# Minibinder design against CheX

The target was the chemotaxis protein CheX from Acidobacteriota.

Target sequence: MTPKHEEIHDLSLPQVRQACRAALLEVLETMFFELPAADLEVVDAPEVSSCLIRAGFHGSANGAMQLAISCRICCRLAASFLGKETDEVSLPEKCSTARELANMLCGASLSRLKPHGRMTIETPQSIEAPAADSGPWLRYPLEGGFIDVALRYGEGL

Starting binder sequence: SEVEKKRRRVRKKAEELVRRVKKLMEKSEDGELASLLRILERILKSVEEGADEETLEKFEAMLQFVNRMVRFWWEWIMN

Predicted complex (target, then binder):
Amino acid sequence: MTPKHEEIHDLSLPQVRQACRAALLEVLETMFFELPAADLEVVDAPEVSSCLIRAGFHGSANGAMQLAISCRICCRLAASFLGKETDEVSLPEKCSTARELANMLCGASLSRLKPHGRMTIETPQSIEAPAADSGPWLRYPLEGGFIDVALRYGEGL
Amino acid sequence: SEVEKKRRRVRKKAEELVRRVKKLMEKSEDGELASLLRILERILKSVEEGADEETLEKFEAMLQFVNRMVRFWWEWIMN
Repeated sequence: MTPKHEEIHDLSLPQVRQACRAALLEVLETMFFELPAADLEVVDAPEVSSCLIRAGFHGSANGAMQLAISCRICCRLAASFLGKETDEVSLPEKCSTARELANMLCGASLSRLKPHGRMTIETPQSIEAPAADSGPWLRYPLEGGFIDVALRYGEGL
Repeated sequence: SEVEKKRRRVRKKAEELVRRVKKLMEKSEDGELASLLRILERILKSVEEGADEETLEKFEAMLQFVNRMVRFWWEWIMN
């Protein structure tokens, strides 16, 4: 049995970029009540002072979404998501909100790409640095900072 | 009142989605399903604690997103 070819997809592909764009717009508006401050744009790297989260997935496609949230807006995002004041947000709540955002963005992006077959999204984890081979990032600008995502995966049968 | 009607509508929808997510979780260990359940349970707790009308309106928006994701996972897991 010969190994199956794996085709690598990332945000350089228009359909991947559009899925991530749609997921960002949907999740940030419905769950965080944010609208983008400017047009979304493709960037080569996430903002340096960011909280970084990785949501892996496997199955019909294997890969991960990486999420970078400007550190200076993390508390505000958590406050919006949880329905409380910013001074009431604890550090664990900030961390859990970032992980939930990664889950929702990953699920929403994959729901639009509809890779053939079933996939499992793994529990998101904090990371210290973006992966070396992340490919392009899509930037969602908002007041006070950015939310940047990268999606990279291989498709098999 | 209109607020109490909205509260009942939010509660009923969230409870429906909890049942569906739990059913999906019987067949899948996907972390997305656990995430959706946590969101729904937080909404229900806030409703029980007397969420105001502005908060209930935010919950209606959240429930639209959650409903779309539950429908997507239902098609993938149950079919």

All structures and binding effects here were computed, not measured.

## Helix 3 and the contacts before it

The first design made the binder edits R38->H + W76->L. R38 had formed a salt bridge with target E100, and W76 had rested against target K114, P115 and G117 through M119. The prediction put it about level with the start, which remained the working design. H38 had no stable contact and L76 kept only target G117 and M119, so neither original side chain seemed essential.

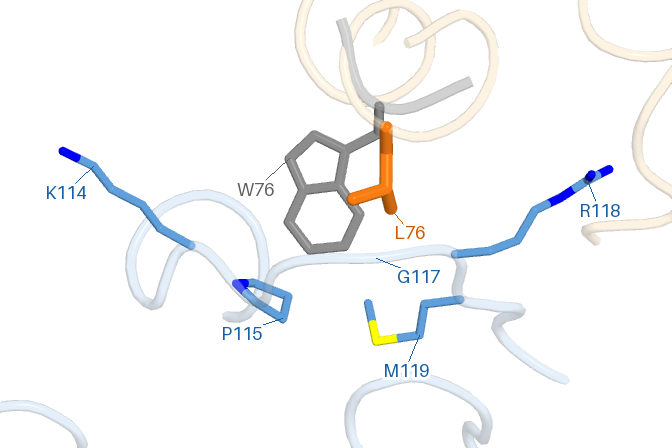
W76->L beside target K114, P115, G117, R118 and M119, with the old side chain gray, the new one orange and target residues blue. Only one of the repeated predictions is pictured each time, with dashes for its possible hydrogen bonds; the discussion ignores those that don't recur across predictions.

Next came S28->Q + M62->Q. S28, in a binder loop, had grazed target R118, while M62 on helix 3 had packed against target M31 and F33. This pair came out ahead in the prediction and became the working design. Q28 hydrogen-bonded to the backbone of target M119; Q62 kept the old packing and added bonds to the backbone of target M31 and F81. Long amide side chains can satisfy exposed backbone groups, which may have outweighed contacts lost by binder K27 and D30, though either edit could have been responsible.

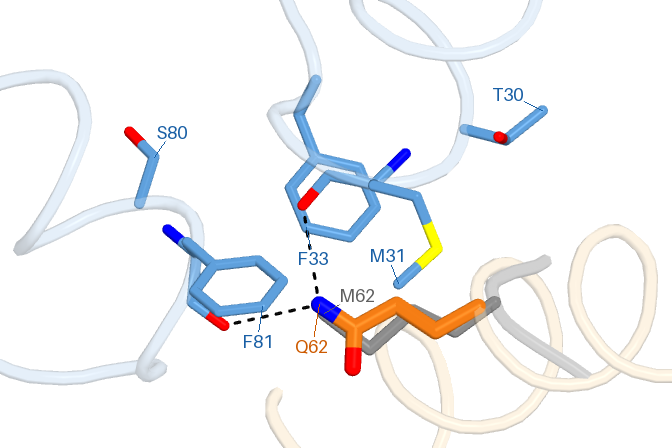
M62->Q with target M31, F33 and F81.

R68->L replaced an arginine that had a salt bridge to target E26 and a hydrogen bond to target S111, close to the like-charged target R112. The design fell far behind in the prediction and was dropped. Leucine merely brushed E26, suggesting that the polar interactions had been worth more than any repulsion from R112.

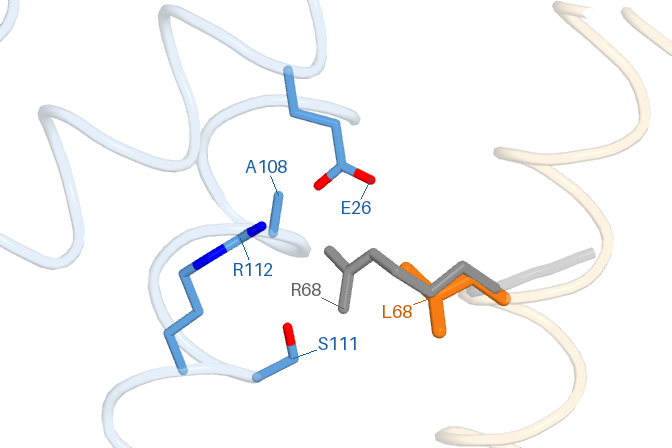
R68->L among target E26, S111 and R112.

In K58->L + F72->H, the original residues had lain against target F33 and S111, respectively. The predicted result was far behind the working design. Both replacements kept those partners, so the contacts did not explain the loss.

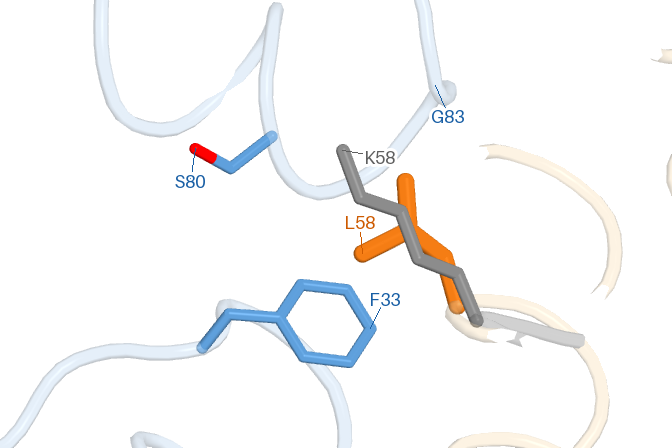
K58->L near target F33, S80 and G83.

R68->W + W76->H changed the arginine bonded to target E26 and S111, along with a tryptophan that by then packed only on target M119. This design also landed far behind in the prediction. It could not be placed on the target with confidence; losing the positive charge at binder position 68 was a plausible but unconfirmed cause.

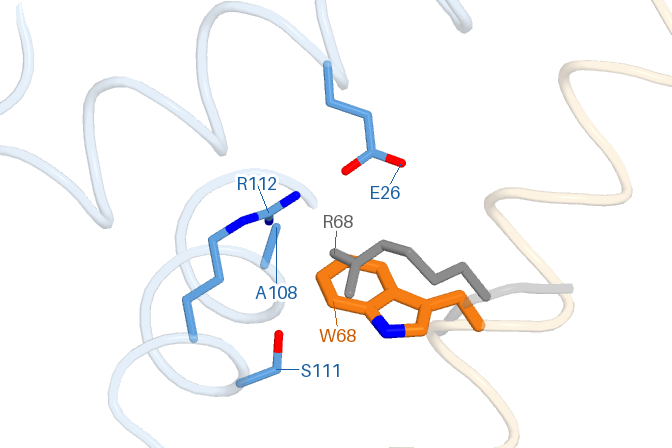
R68->W with target E26, S111 and R112.

A61->M lengthened a helix 3 residue that had scarcely reached target T30 and F33. The prediction placed it ahead, making it the new working design. Methionine packed against target E29 and F33, probably covering surface that alanine was too short to fill.

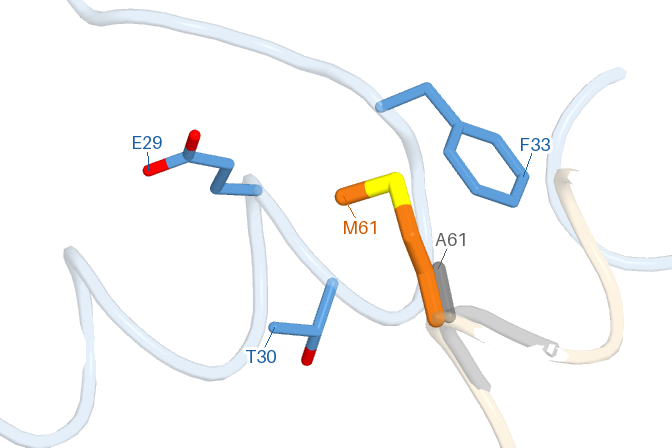
A61->M beside target E29, T30 and F33.

## Helix 2 and the S111 side of the target

E32->L + F72->V edited a helix 2 glutamate resting on target I121 and the phenylalanine on target S111. It came out ahead in the prediction, and both edits joined the working design. L32 packed against target N103, M104 and I121, while V72 stayed on S111. Binder Q28 and S35 gained hydrogen bonds to target R118 and N103, respectively, and binder M61 reached target T30, although Q62 and I77 each lost a hydrogen bond. Leucine plausibly suited this largely nonpolar patch better than a charged group, but the edits were not separated.

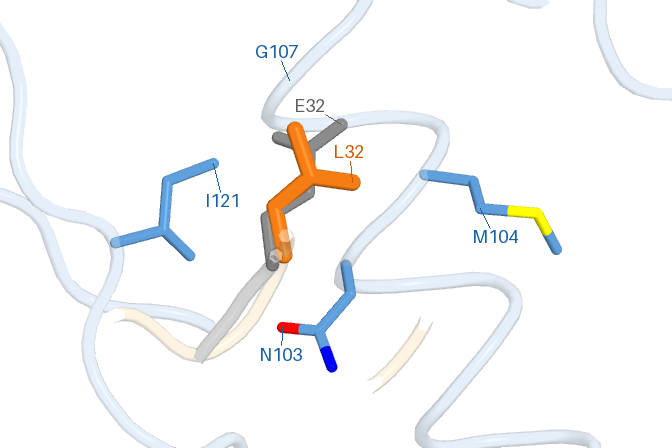
E32->L with target N103, M104, G107 and I121.

G31->A + I39->V followed. Binder G31 had bonded through its backbone to target N103 and I121, and I39 had packed on target M31 and F81. The prediction barely moved, and the edits were not kept. Those contacts survived and A31 added packing on target I121 and E122, but binder S35 stopped packing on N103, so small gains and losses may have cancelled.

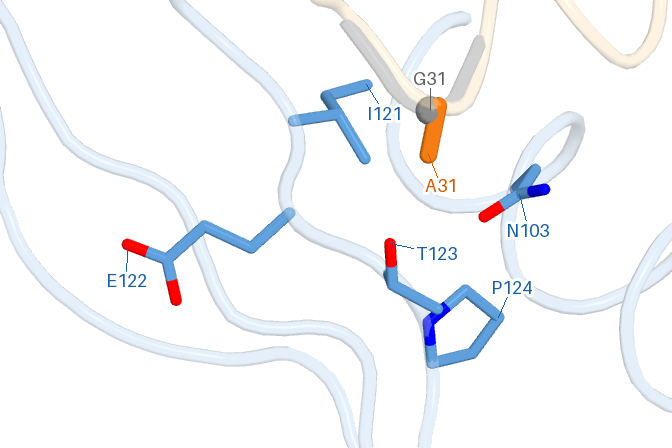
G31->A near target N103, I121 and E122.

I77->L altered a residue near the binder's end that had only skimmed target R118. It finished level in the prediction and was set aside. Leucine packed on R118, perhaps offset by the loss of binder Q28's bond to that residue and of binder W76's packing on target P115.

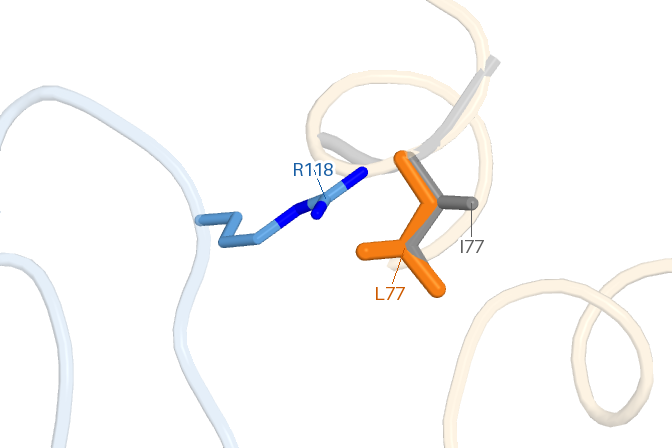
I77->L beside target R118.

Another design combined M61->L + R68->K, where methionine had covered target E29, T30 and F33 and arginine had bonded to target E26 and S111. Neither ahead nor behind in the prediction, it left the working design unchanged. L61 touched only F33, and K68 kept the salt bridge without the S111 bond. The charge pair therefore looked like the more important of the arginine's interactions.

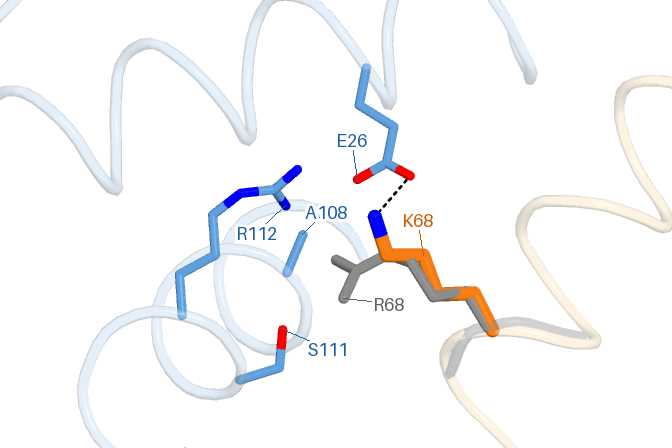
R68->K among target E26, S111 and R112.

L32->Y + R68->G replaced the leucine on target N103, M104 and I121 and the arginine paired with target E26. The prediction left this design far behind. Y32 additionally reached target G107, but binder Q28, D30 and G31 lost hydrogen bonds, and G68 made no lasting contact. The missing salt bridge fitted the earlier losses, though a bulky tyrosine or a helix-weakening glycine could also have contributed.

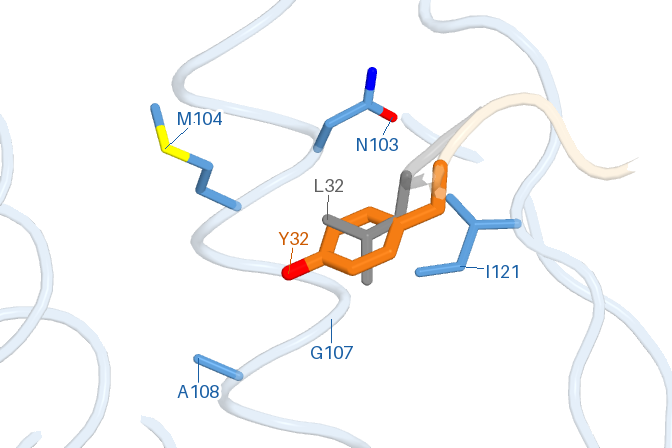
L32->Y with target N103, M104, G107 and I121.

With L32->H + R42->S, the same leucine changed alongside an arginine that had packed on target F81 and L82 and bonded to the F81 backbone. The design came out behind in the prediction. H32 bonded to the backbone of target N103 but packed only on I121, and S42 no longer held the target. Lost packing at either site could have accounted for it.

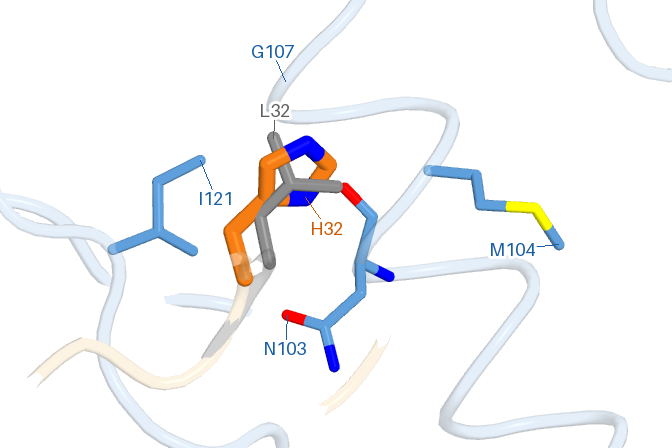
L32->H near target N103, M104 and I121.

## Around target E100, M104 and F33

S35->T + R68->K involved the serine hydrogen-bonded to target E100 and N103 and, again, the arginine at target E26 and S111. The predicted standing was essentially unchanged, so the working design stayed. Threonine kept both hydrogen bonds and packed on target E100 and M104, while lysine kept the salt bridge. Preserving the hydroxyl and the charge was apparently enough.

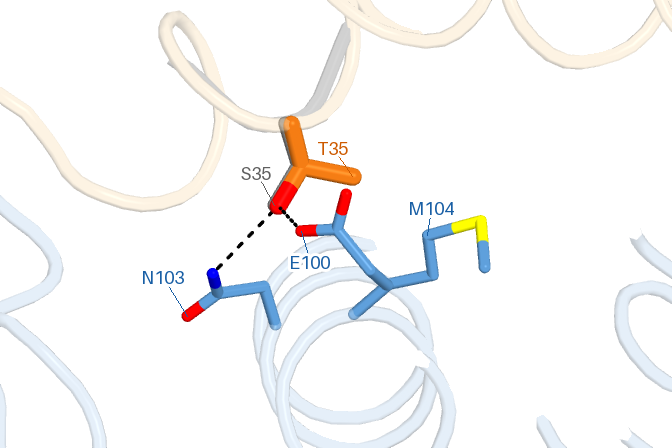
S35->T with target E100, N103 and M104.

M61->I + W76->F exchanged the methionine on target E29, T30 and F33 and a tryptophan that now lay along target L110, S111 and P115 through M119, with bonds to the loop's backbone. The pair drew level in the prediction and was not adopted. I61 retained T30 and F33, and F76 only P115 and M119. As before, the tryptophan seemed to matter less than its broad footprint implied.

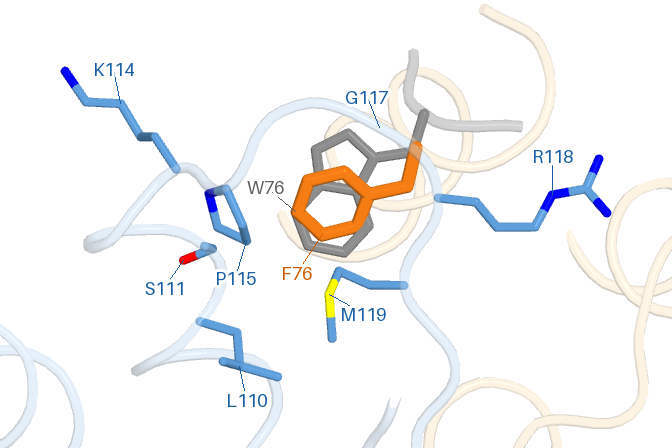
W76->F beside target S111, K114, P115 and M119.

In R38->G + F65->Y, the arginine had paired with target E100 and the phenylalanine had sat against target E26, V27, M31, M104 and A108. The prediction showed little difference, and neither edit was retained. G38 gave up the salt bridge, again suggesting it was dispensable. Y65 kept most of the ring's packing, losing A108 but bonding to the M104 backbone.

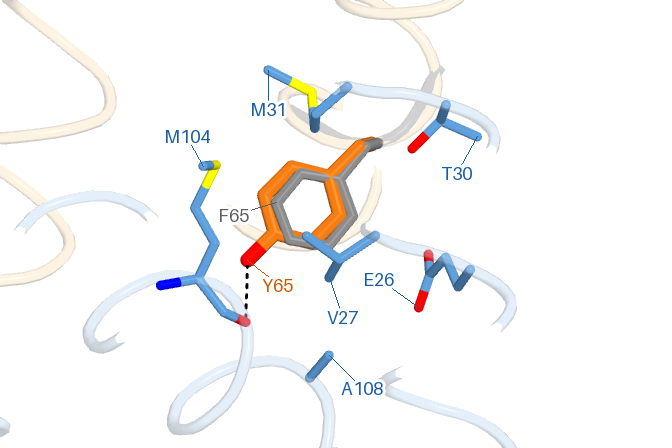
F65->Y among target E26, V27, M31, M104 and A108.

M61->F put a ring where methionine had touched target E29, T30 and F33. It tied, roughly, with the working design in the prediction and was not kept. Phenylalanine packed only on F33, the partner shared by all the larger residues tried here, so covering F33 was probably what counted.

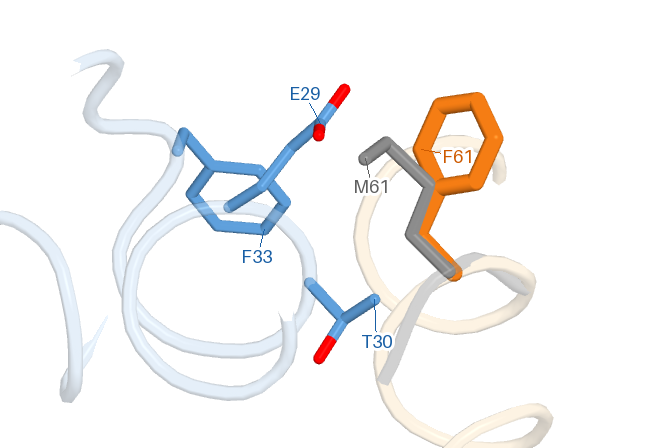
M61->F with target E29, T30 and F33.

S35->R replaced the serine bonded to target E100 and N103. This design slipped behind in the prediction. Arginine packed on both residues without those hydrogen bonds and brought its charge near target R99, while binder R42 lost its bond to target F81. Repulsion and the missing hydroxyl were likely causes.

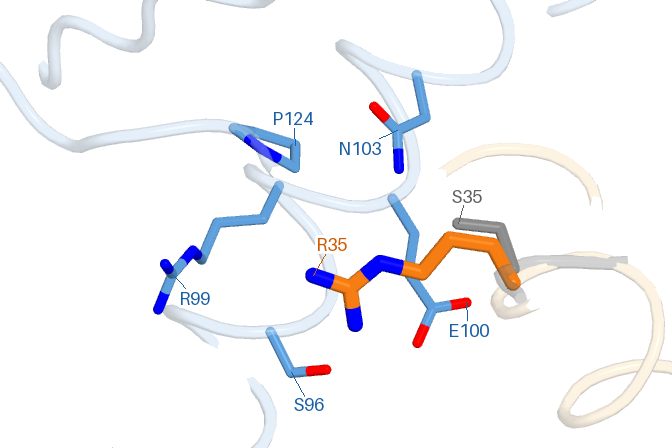
S35->R near target R99, E100 and N103.

L32->I + R42->Q changed the leucine on target N103, M104 and I121 and the arginine on target F81 and L82. In the prediction it trailed the working design. I32 touched only I121 and Q42 had no steady partner. This echoed the earlier loss at these two positions, again without showing which mattered more.

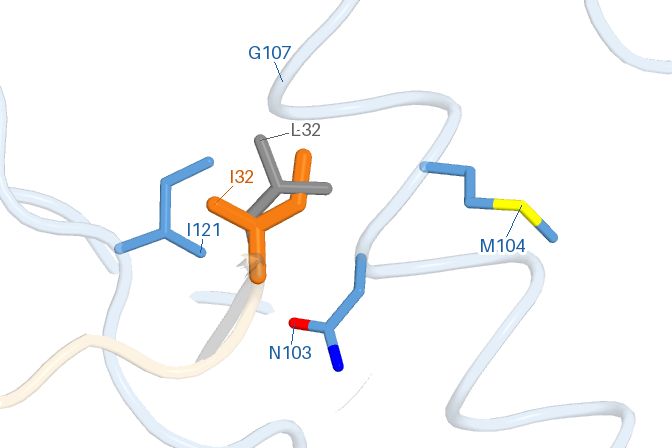
L32->I with target N103, M104 and I121.

## What the target wants

The best design carried S28->Q + E32->L + A61->M + M62->Q + F72->V. It came out far ahead of the start in the prediction, with a confidently modelled interface.

Final binder sequence: SEVEKKRRRVRKKAEELVRRVKKLMEKQEDGLLASLLRILERILKSVEEGADEETLEKFEMQLQFVNRMVRVWWEWIMN

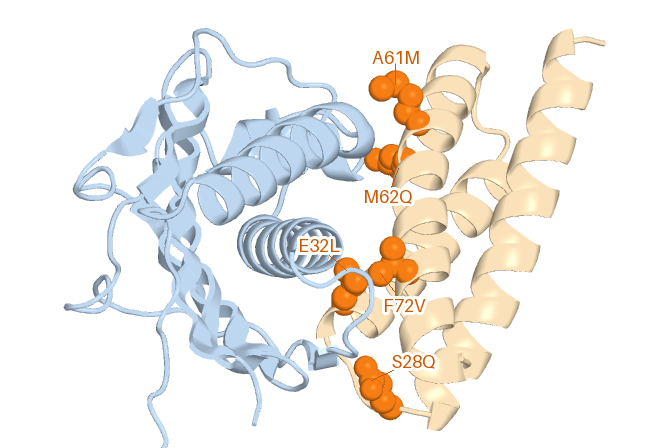
The final complex, with the target pale blue, the binder pale orange and side chains that differ from the start as orange spheres.

The predictions most clearly favored a positive residue at binder position 68, arginine or lysine, facing target E26. They also favored a sizeable hydrophobic side chain at binder 61 against target F33, and a small hydroxyl at binder 35 for target E100 and N103.

Paired edits gave less certain support to binder L32 on target N103, M104 and I121, binder R42 on target F81 and L82, and glutamines at binder 28 and 62 reaching the target's backbone. Binder positions 39 and 65 supplied nonpolar packing around target M31, but saw only conservative edits. Binder 38, 76 and 77 appeared tolerant.

The predictions argued against an uncharged residue at binder 68, arginine at 35, the combination K58->L + F72->H, and replacing L32 and R42 together.